The most distinctive feature of the site was an exposed phenylalanine on a loop of the target, met by several nonpolar side chains of the binder at once. The target was lactoylglutathione lyase from an Actinomycetes bacterium, an enzyme of the family that helps clear toxic methylglyoxal. The binder was a nanobody, a single antibody domain. Both chains are numbered sequentially from their first residue.

Target sequence: MKPVGVQHVSIGVHDLAASITFYNLLGMTVDPSRPTFSVDGAWMQAGAQQVHLILTEKATPGLENHFAVIVDDLEACLNELGEQGVDAFRLNHVQGAGRQAFINDPSGNVIELNQPD

Starting binder sequence: EVQLVESGGGLVQPGGSLRLSCTASGMTGPIFRMGWYRQAPGNQRELAATIFFNRNKLYADSVKGRFTISRDKNTVYLQMNSLKPEDTAVYYCHLGIIEPPGIFASYWGQGTQVTVSS

Predicted starting complex, target first:
Amino acid sequence: MKPVGVQHVSIGVHDLAASITFYNLLGMTVDPSRPTFSVDGAWMQAGAQQVHLILTEKATPGLENHFAVIVDDLEACLNELGEQGVDAFRLNHVQGAGRQAFINDPSGNVIELNQPD
Amino acid sequence: EVQLVESGGGLVQPGGSLRLSCTASGMTGPIFRMGWYRQAPGNQRELAATIFFNRNKLYADSVKGRFTISRDKNTVYLQMNSLKPEDTAVYYCHLGIIEPPGIFASYWGQGTQVTVSS
């Protein structure tokens, strides 16, 4: 068995409109090809992969569950996000792990911004 | 070693108030979030309130408008007003930290009993 990549991650959100707005700030756009499902949601495009938002009332998962997006220039991204009121949790750089920062979405989901070494 | 010291629980009549506090020490990394979970007899542990490093707050729907979470340095507080019998539970302090290179660790307090009865 040889997977060729990750196609998407699926996360629960508490407010679909607010979450779409947040992920738009991250440079993701709504994929309008999403079929009608029994649960409301949105597919957010991030390069060749997607983040699937699922509207839910359930509590946000634990901290150990997160996903990372690749960025070309972490400092520029964090400055842009800061101007939009999105503060980031920065980590000291460890060679081989990339430059890292963490943010939380409106539902408390954790996203890593990673500038590879 | 990480330690969480909880206080403020007890017995109160419906409509009453309590203030929980939890102080964290011994962390190997910066605090990402602190909060309170609760567990009533026969139920699963559930989130009551959490506060992030940037002071953003999340509350369970069942406590919105009645509970207020706040943080001062390494101490988190939960002000619980307009208490109901349904709020009866053991309340657990939760600490979330992130260590380089993005290692998440969760720590839990021993729990403090909150009982709301007429």
């Amino acid at each position: 068995m040889k997977p060729v990549g990750v196609q998407h991650v699926s996360i629960g959100v508490h407010d679909l409109a607010a979450s779409i707005t947040f992920y738009n700030l991250l440079g993701m756009t709504v994929d309008p090809s999403r079929p009608t499902f029994s649960v409301d949601g949105a597919w957010m495009q991030a390069g060749a992969q997607q983040v699937h938002l699922i509207l839910t009332e359930k509590a946000t998962p634990g901290l150990e569950n997160h996903f990372a997006v690749i960025v070309d220039d972490l400092e520029a991204c964090l400055n842009e996000l800061g101007e939009q009121g999105v503060d980031a949790f920065r980590l000291n750089h460890v060679q081989g792990a990339g430059r890292q920062a963490f943010i939380n979405d409106p539902s408390g989901n954790v996203i890593e911004l990673n500038q590879p070494d | 070693e990480v330690q969480l010291v909880e206080s403020g629980g007890g017995l109160v009549q419906p409509g009453g108030s309590l203030r929980l506090s939890c102080t964290a020490s011994g962390m190997t990394g910066p605090i990402f979030r602190m909060g309170w979970y609760r567990q009533a007899p026969g139920n699963q542990r559930e989130l009551a309130a959490t506060i992030f490093f940037n002071r953003n707050k999340l509350y369970a729907d069942s406590v919105k408008g009645r509970f207020t979470i706040s943080r001062d340095k390494n101490t988190v507080y939960l002000q619980m007003n307009s208490l109901k019998p349904e709020d009866t539970a053991v309340y657990y302090c939760h600490l979330g930290i992130i260590e380089p290179p993005g290692i998440f660790a969760s720590y839990w307090g021993q729990g403090t009993q909150v009982t709301v009865s007429s």

That phenylalanine was the target's F89. In the starting model the binder's P30, F32, F53 and I98 all packed against it. Nearby, the target's L63, F102 and V110 formed a second nonpolar patch, covered largely by the binder's F32 and F104. Polar groups bordered these surfaces: the target's N104 received a hydrogen bond from the binder's N54, and the target's D87 and E64 brought negative charge. The binder's P101 packed on the target's V94 and A97.

Nothing was measured in a laboratory; structures and outcomes alike were computed, and each effect was called from how a structure prediction model rated the interface.

### E to D at position 99

The first variant shortened an acidic side chain in CDR3. The binder's E99 only grazed the target's L91. The mutation was predicted to be neutral, and the starting design remained the running best. D99 made the same glancing contact, and since it kept the negative charge and lost only a little length, a small effect was perhaps to be expected.

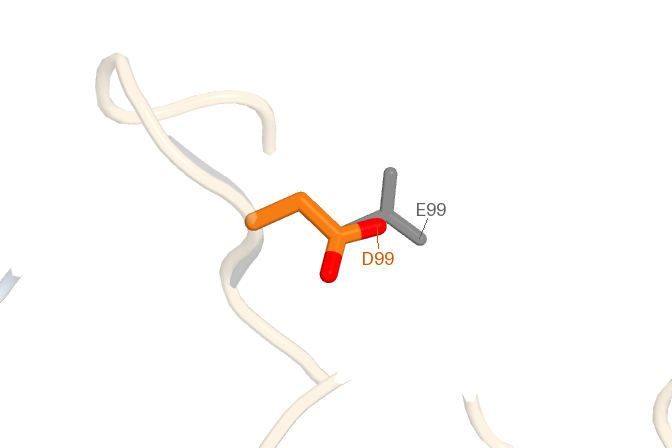
Close-up of E to D at position 99, with the old side chain in gray and the new one in orange; no residue of the target, which would be blue, is close enough to be drawn. These views use one predicted model apiece and draw its polar contacts as dashes; the text counts only contacts that most of the models share.

### F to Y at 52, L to F at 58, G to D at 96

This variant joined two CDR2 mutations to one in CDR3. The binder's F52 packed on the target's N104 and G108, L58 packed on S107, and G96 lightly touched L63. Together the three were predicted to be neutral, so none was carried forward. Y52 added a hydrogen bond to the backbone of the target's G108, F58 spread onto P106 and G108, and D96 packed on L63. Against this, the binder's F104 lost its packing on the target's E64 and V110, so gains and losses may have offset each other.

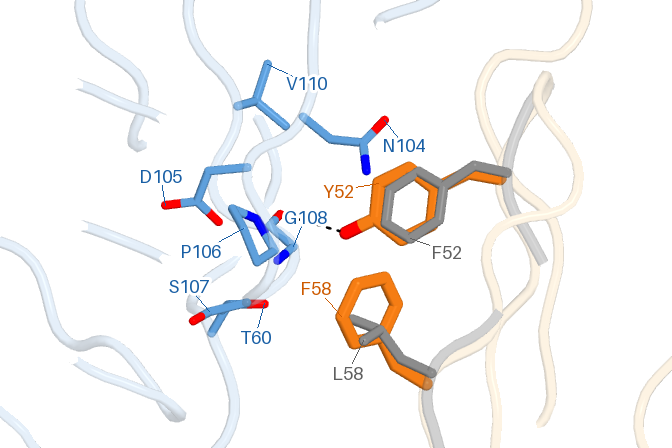
Close-up of F to Y at position 52 and L to F at position 58, with the target's T60, N104, D105, P106, S107, G108 and V110.

### P to N at position 30

In CDR1, the binder's P30 packed on the target's F89, and the mutation replaced it with a polar side chain. It was predicted to be neutral, leaving the running best unchanged. N30 still packed on F89. Keeping that contact probably mattered more here than the change in polarity.

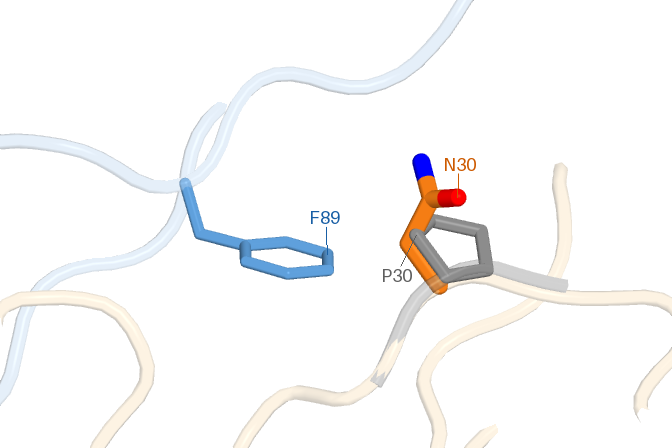
Close-up of P to N at position 30, with the target's F89.

### F to Y at 52, F to R at 53, S to R at 106

The next variant again placed tyrosine at position 52, where F52 packed on the target's N104 and G108. It also replaced F53, which packed on D87, A88 and F89, and S106, which lightly touched E64. The combination was predicted to be strongly deleterious and was dropped. The model gave no trustworthy placement, so the new contacts are unknown. Y52 had been tolerated in earlier company, which shifts suspicion towards the two arginines. A charged side chain in place of F53 would suit the nonpolar A88 and F89 poorly, but the variant does not separate the two.

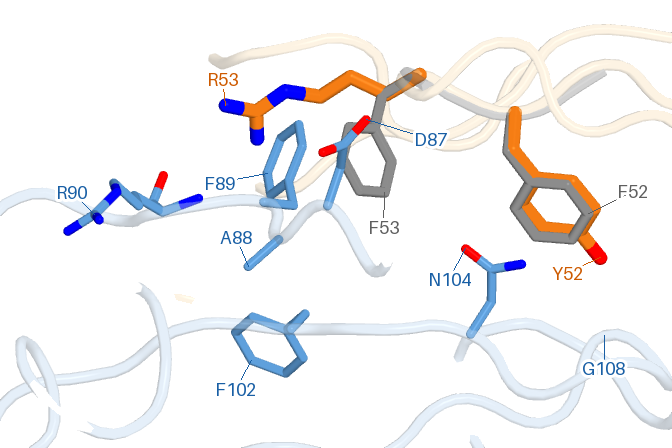
Close-up of F to Y at position 52 and F to R at position 53, laid onto the earlier design's pose, with the target's D87, A88, F89, R90, F102, N104 and G108.

### I to T at 31, F to N at 52

Here the binder's I31 merely brushed the target's F89, while F52 packed on N104 and G108. The pair was predicted to be beneficial, and both mutations entered the running best. T31 touched F89 as lightly as before, and N52 kept only a slight contact with N104. The gains lay beside them: the binder's F32 now packed on the target's F102 and N104, and R33 formed a hydrogen bond to N104. The binder's D61 also no longer sat near the like-charged E57 of the target. The smaller side chain at 52 may have given R33 room, though the two mutations were not tested apart.

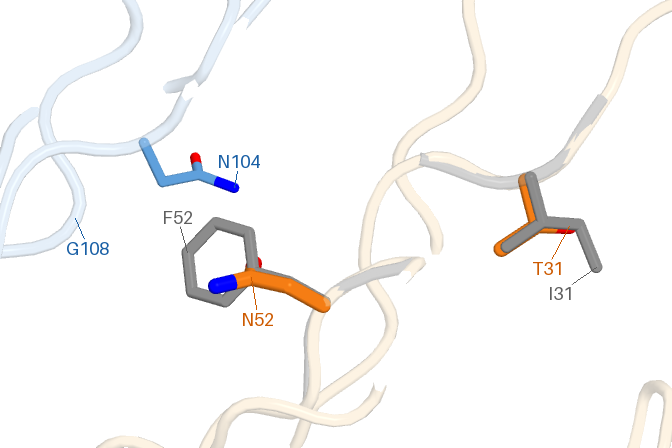
Close-up of I to T at position 31 and F to N at position 52, with the target's N104 and G108.

### E to D at position 99, on the new background

The same mutation was repeated in the changed design, where E99 had no lasting contact with the target. Once more it was predicted to be neutral, and E99 was kept. D99 brushed the target's L91, while the binder's S106 lost a hydrogen bond to E64. The unchanged charge at position 99 again fits a small effect.

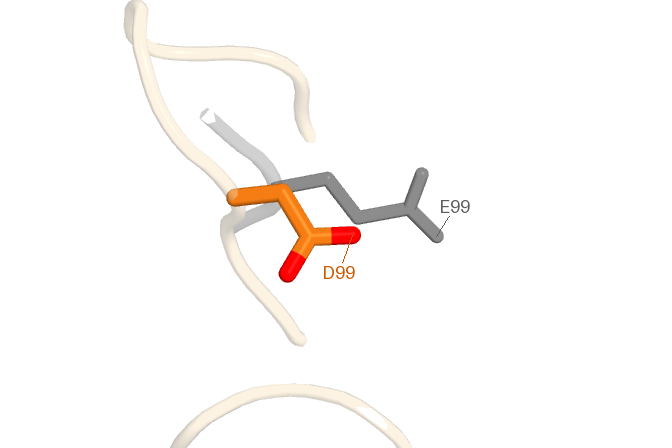
Close-up of E to D at position 99 in the updated design; no target residue is close enough to be drawn.

### F to V at 53, F to Y at 104

Both mutations fell on aromatic residues of the binder. F53 packed on the target's D87, A88 and F89; F104 packed on L63, H66, F102 and V110. The variant was predicted to be strongly deleterious, and both phenylalanines stayed. With no dependable model of the complex, its contacts cannot be described. Valine is smaller than phenylalanine and has no ring, which may have left F89 poorly covered, but the share of each mutation is unresolved.

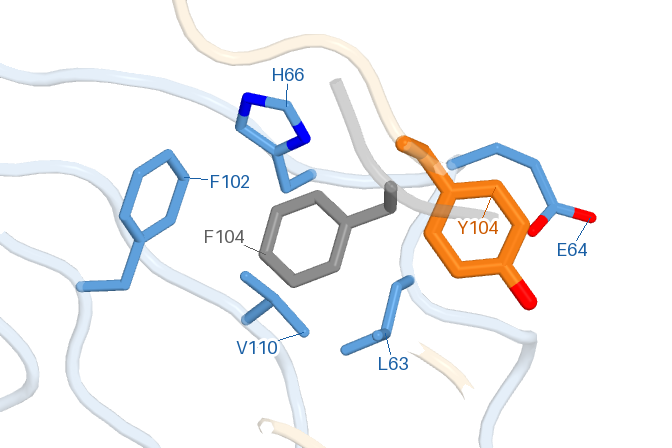
Close-up of F to Y at position 104, with the target's L63, E64, H66, F102 and V110.

### E to D at 99, P to E at 101

The familiar change at position 99 was now paired with one at P101, which packed on the target's V94. A strongly deleterious effect was predicted, and the running best kept both original residues. E101 still lay against V94, but the binder's I98 lost its packing on L91. Because E to D at 99 alone had been neutral on this same background, the fall probably traces to position 101, where a negative charge was set against a nonpolar valine.

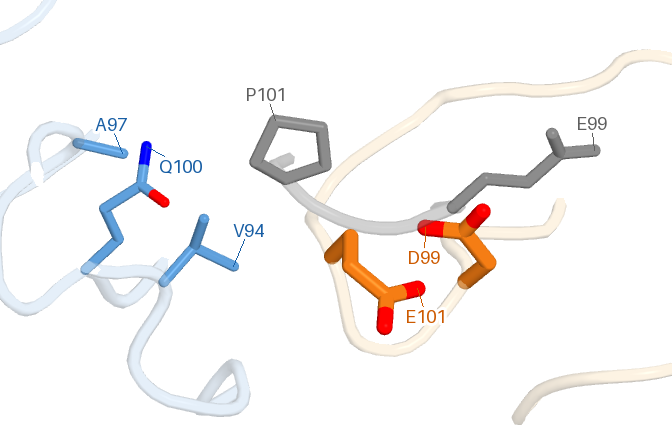
Close-up of E to D at position 99 and P to E at position 101, with the target's V94, A97 and Q100.

### F to L at 32, R to S at 33

These neighbours in CDR1 did much of the binder's work. F32 packed on the target's L63, F89, F102, N104 and V110. R33 packed on L63 and hydrogen-bonded to N104 and to the backbone of G108. Replacing both was predicted to be strongly deleterious, and neither change was retained. No reliable pose emerged. The variant removed an aromatic ring and a positive charge together, either of which could have mattered.

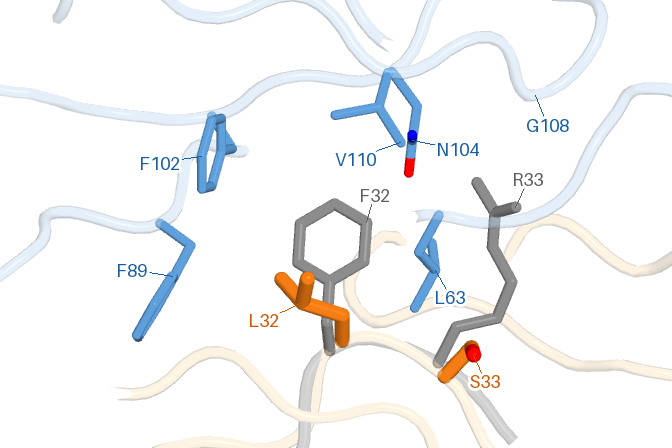
Close-up of F to L at position 32 and R to S at position 33, with the target's L63, F89, F102, N104, G108 and V110.

### L to T at 58, I to M at 98

The binder's L58 lightly touched the target's P106, S107 and G108, while I98 packed on F89, L91 and F102. This variant, too, was predicted to be strongly deleterious, and the running best was left alone. T58 lost its contact with the target, M98 kept all of I98's partners, and F32 no longer packed on N104. These modest changes do not explain so large a fall, nor do they show which mutation caused it.

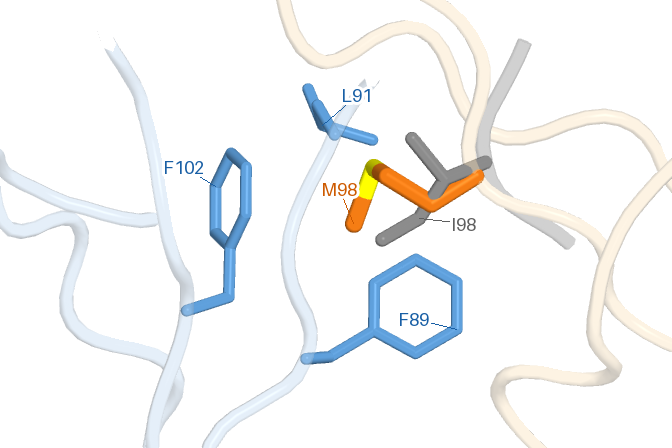
Close-up of I to M at position 98, with the target's F89, L91 and F102.

### R to S at 33, F to Y at 53

R33 was replaced again, this time alongside F53, which packed on the target's D87, A88 and F89. R33 still packed on L63 and hydrogen-bonded to N104 and to the backbone of G108. The variant was predicted to be plainly deleterious, so it was set aside. Y53 kept the packing of F53 and added hydrogen bonds to the backbone of D87 and F102, and the binder's N52 bonded to N104. S33, however, only brushed L63, and F32 lost F102. The new bonds apparently did not repay the loss of the larger, charged arginine.

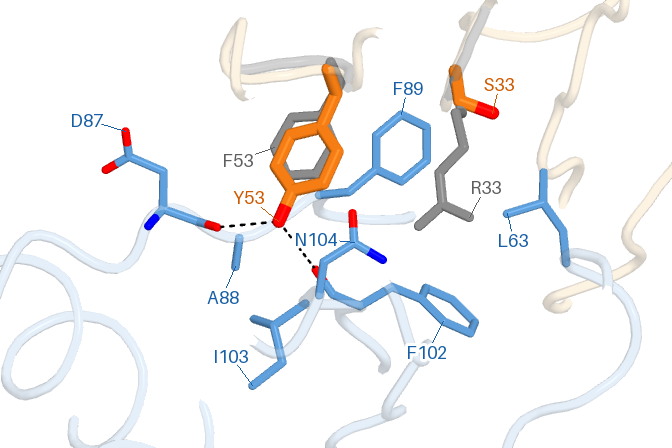
Close-up of R to S at position 33 and F to Y at position 53, with the target's L63, D87, A88, F89, F102, I103 and N104.

### G to L at position 96

The binder's G96 had no side chain to offer and scarcely met the target's L63. Its replacement by leucine was predicted to be strongly beneficial and joined the running best. L96 packed on L63, which it took over from F32, R33 and F104. The binder's R33 gained a hydrogen bond to the backbone of G62, Y37 packed on L63, and L47 packed on P61. A nonpolar side chain meeting a nonpolar leucine is the likeliest source of the gain.

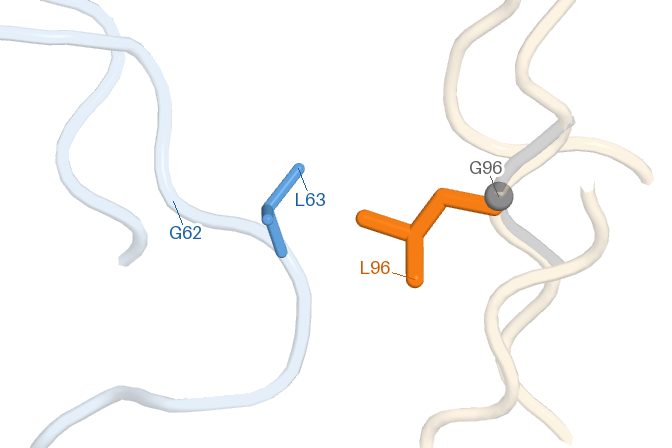
Close-up of G to L at position 96, with the target's G62 and L63.

### N to L at position 54

In the improved design the binder's N54 packed on the target's D87 and hydrogen-bonded to it. Leucine in its place was predicted to be strongly deleterious, and N54 was retained. The complex could not be modelled with confidence. A nonpolar side chain is a poor partner for a charged aspartate, which may account for the result.

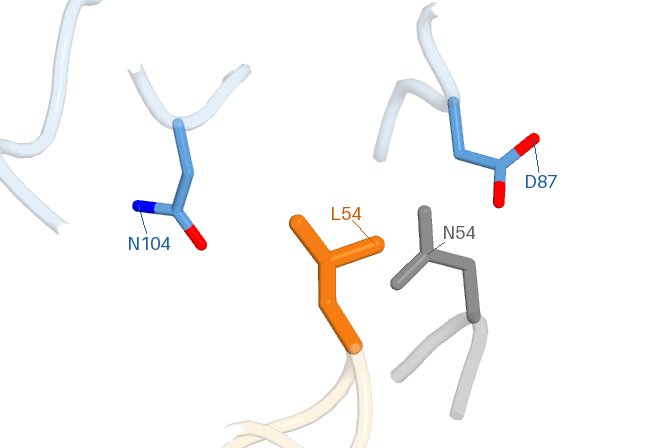
Close-up of N to L at position 54, with the target's D87 and N104.

### P to A at position 100

The binder's P100 made only slight contact with the target's L91, N92 and V94. Trimming it to alanine was nevertheless predicted to be strongly deleterious, and the proline stayed. No credible placement was obtained. Alanine is smaller, but contacts this slight do not explain an effect of this size.

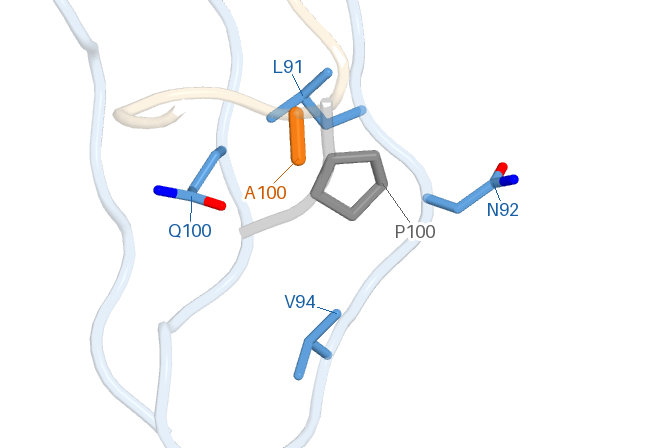
Close-up of P to A at position 100, laid onto the earlier design's pose, with the target's L91, N92, V94 and Q100.

### T to I at 31, E to N at 99, A to E at 105

This variant restored the original isoleucine at 31 and changed two CDR3 positions. The binder's T31 lightly touched the target's F89, E99 touched L91, and A105 touched E64. The set was predicted to be beneficial, and all three mutations were carried forward. Each new residue touched its partner as lightly as the old one had. P100 now packed on L91, while Y37 lost L63 and S106 lost a hydrogen bond to the backbone of L63. Removing a negative charge beside the nonpolar L91 may have helped, but the three were not separated.

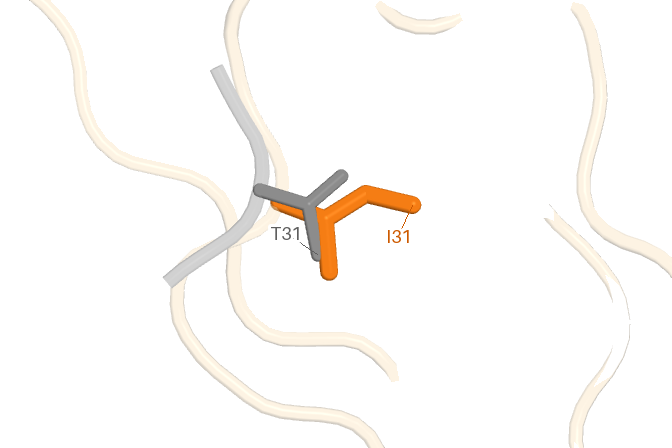
Close-up of T to I at position 31; no target residue is close enough to be drawn.

### R to K at position 33

By now the binder's R33 packed on the target's P61 and hydrogen-bonded to N104 and to the backbone of G62 and G108. Lysine, also positively charged, was predicted to be strongly deleterious, and the running best kept its arginine. K33 only skimmed P61 and G62, and the hydrogen bonds were gone. Positive charge alone was apparently not enough at this position.

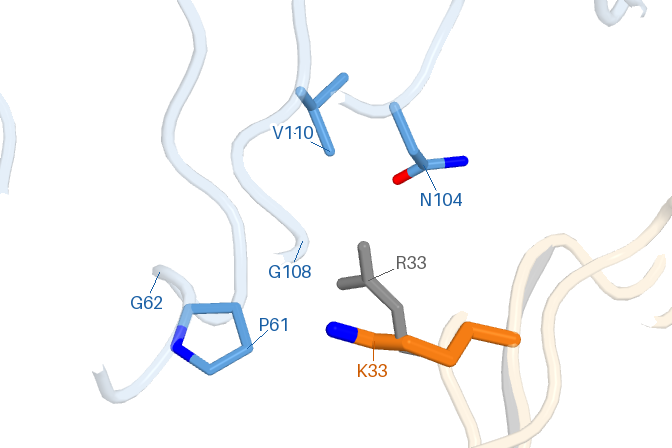
Close-up of R to K at position 33, with the target's P61, G62, N104, G108 and V110.

### N to R at 54, L to Y at 58

The binder's N54 packed on and hydrogen-bonded to the target's D87, and L58 packed on H14, P61 and S107. Changing both was predicted to be strongly deleterious; neither mutation was adopted. R54 still packed on D87 but without the hydrogen bond, and Y58 kept only P61. N52 gained a bond to N104 and L96 packed on E64, yet R33 lost P61 and its bond to N104, and P101 lost V94. The bulkier side chains may have disturbed their neighbours, though which did more is unclear.

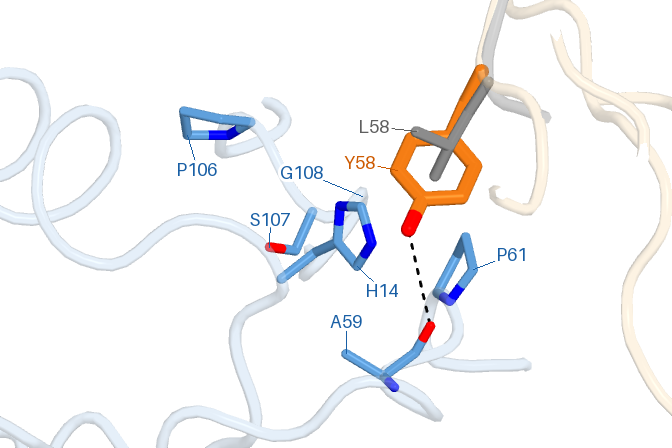
Close-up of L to Y at position 58, with the target's H14, A59, P61, P106, S107 and G108.

### F to V at 32, S to Y at 106

The binder's F32 packed on the target's F89, F102, N104 and V110. S106 packed on E64 and bonded to it through its own backbone. The double change was predicted to be strongly deleterious and was not kept. The model offered no pose worth reading. Valine, smaller and without a ring, would probably cover F89 and F102 less well, but a contribution from Y106 cannot be excluded.

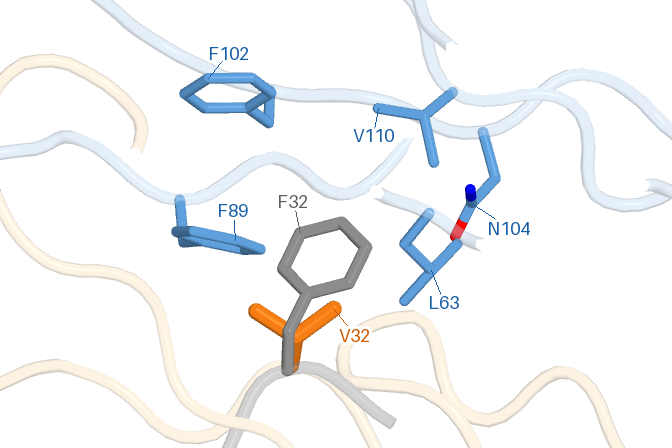
Close-up of F to V at position 32, with the target's L63, F89, F102, N104 and V110.

### N to L at 99, E to D at 105

Both residues sat at the edge of the interface, the binder's N99 lightly touching the target's L91 and E105 touching E64. The variant was predicted to be neutral, and the running best stood. L99 touched L91 much as before, D105 lost its faint contact, and N54 lost its hydrogen bond to D87. The small effect fits how little either residue touched.

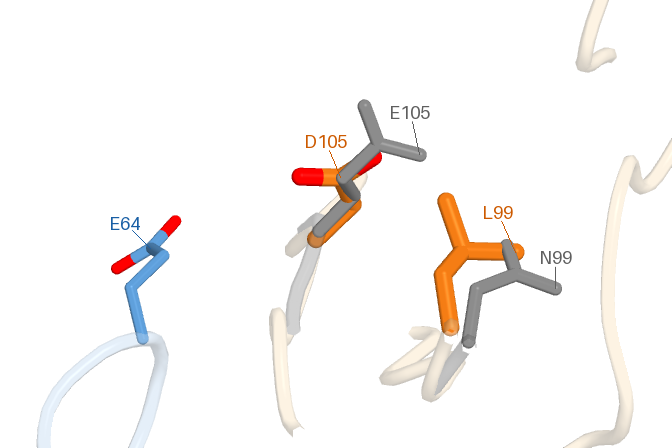
Close-up of N to L at position 99 and E to D at position 105, with the target's E64.

### The overall best and what this target favored

The overall best was the design formed when I31 was restored and N99 and E105 were introduced. It differed from the start by F to N at 52, G to L at 96, E to N at 99 and A to E at 105, and together these were predicted to be strongly beneficial.

Final binder sequence: EVQLVESGGGLVQPGGSLRLSCTASGMTGPIFRMGWYRQAPGNQRELAATINFNRNKLYADSVKGRFTISRDKNTVYLQMNSLKPEDTAVYYCHLLIINPPGIFESYWGQGTQVTVSS

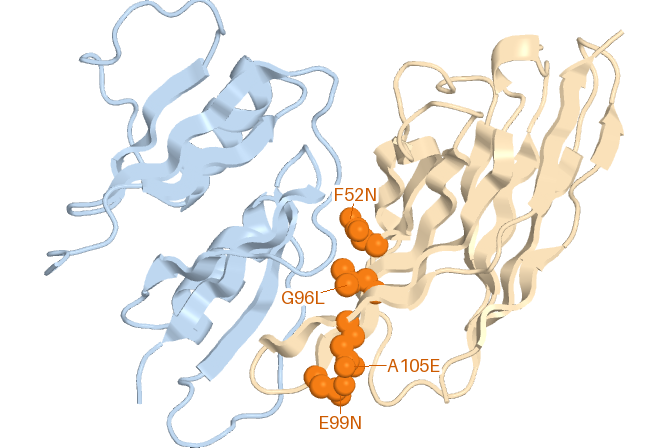
The whole final complex, with the target in pale blue, the binder in pale orange, and the side chains that differ from the start as orange spheres.

The predictions favored a binder that covered the target's F89, F102 and V110 with aromatic side chains at positions 32, 53 and 104. Every replacement tried there fell in a deleterious variant, though always alongside another mutation. Position 33 called for arginine: lysine failed alone, and serine failed in two combinations. Leucine at 96, set against the target's L63, was the clearest single gain.

Around this core, the predictions favored keeping P100 and P101, with a negative charge at 101 best avoided. N54 suited the target's D87 better than leucine did, although its hydrogen bond there could disappear without predicted cost. Asparagine at 52 came with a gain, but its own share was never isolated. L58 and I98 were safest left alone, since their replacements brought no demonstrated benefit and their separate effects remained uncertain.

Positions 30 and 99 were more forgiving, as was the exchange of one acid for another at 105. At 106, the large replacements arginine and tyrosine appeared only in deleterious combinations, so caution is advisable there. Overall, the predictions favored nonpolar and aromatic cover at the center, arginine at 33, and little added bulk or charge where the binder already fitted closely.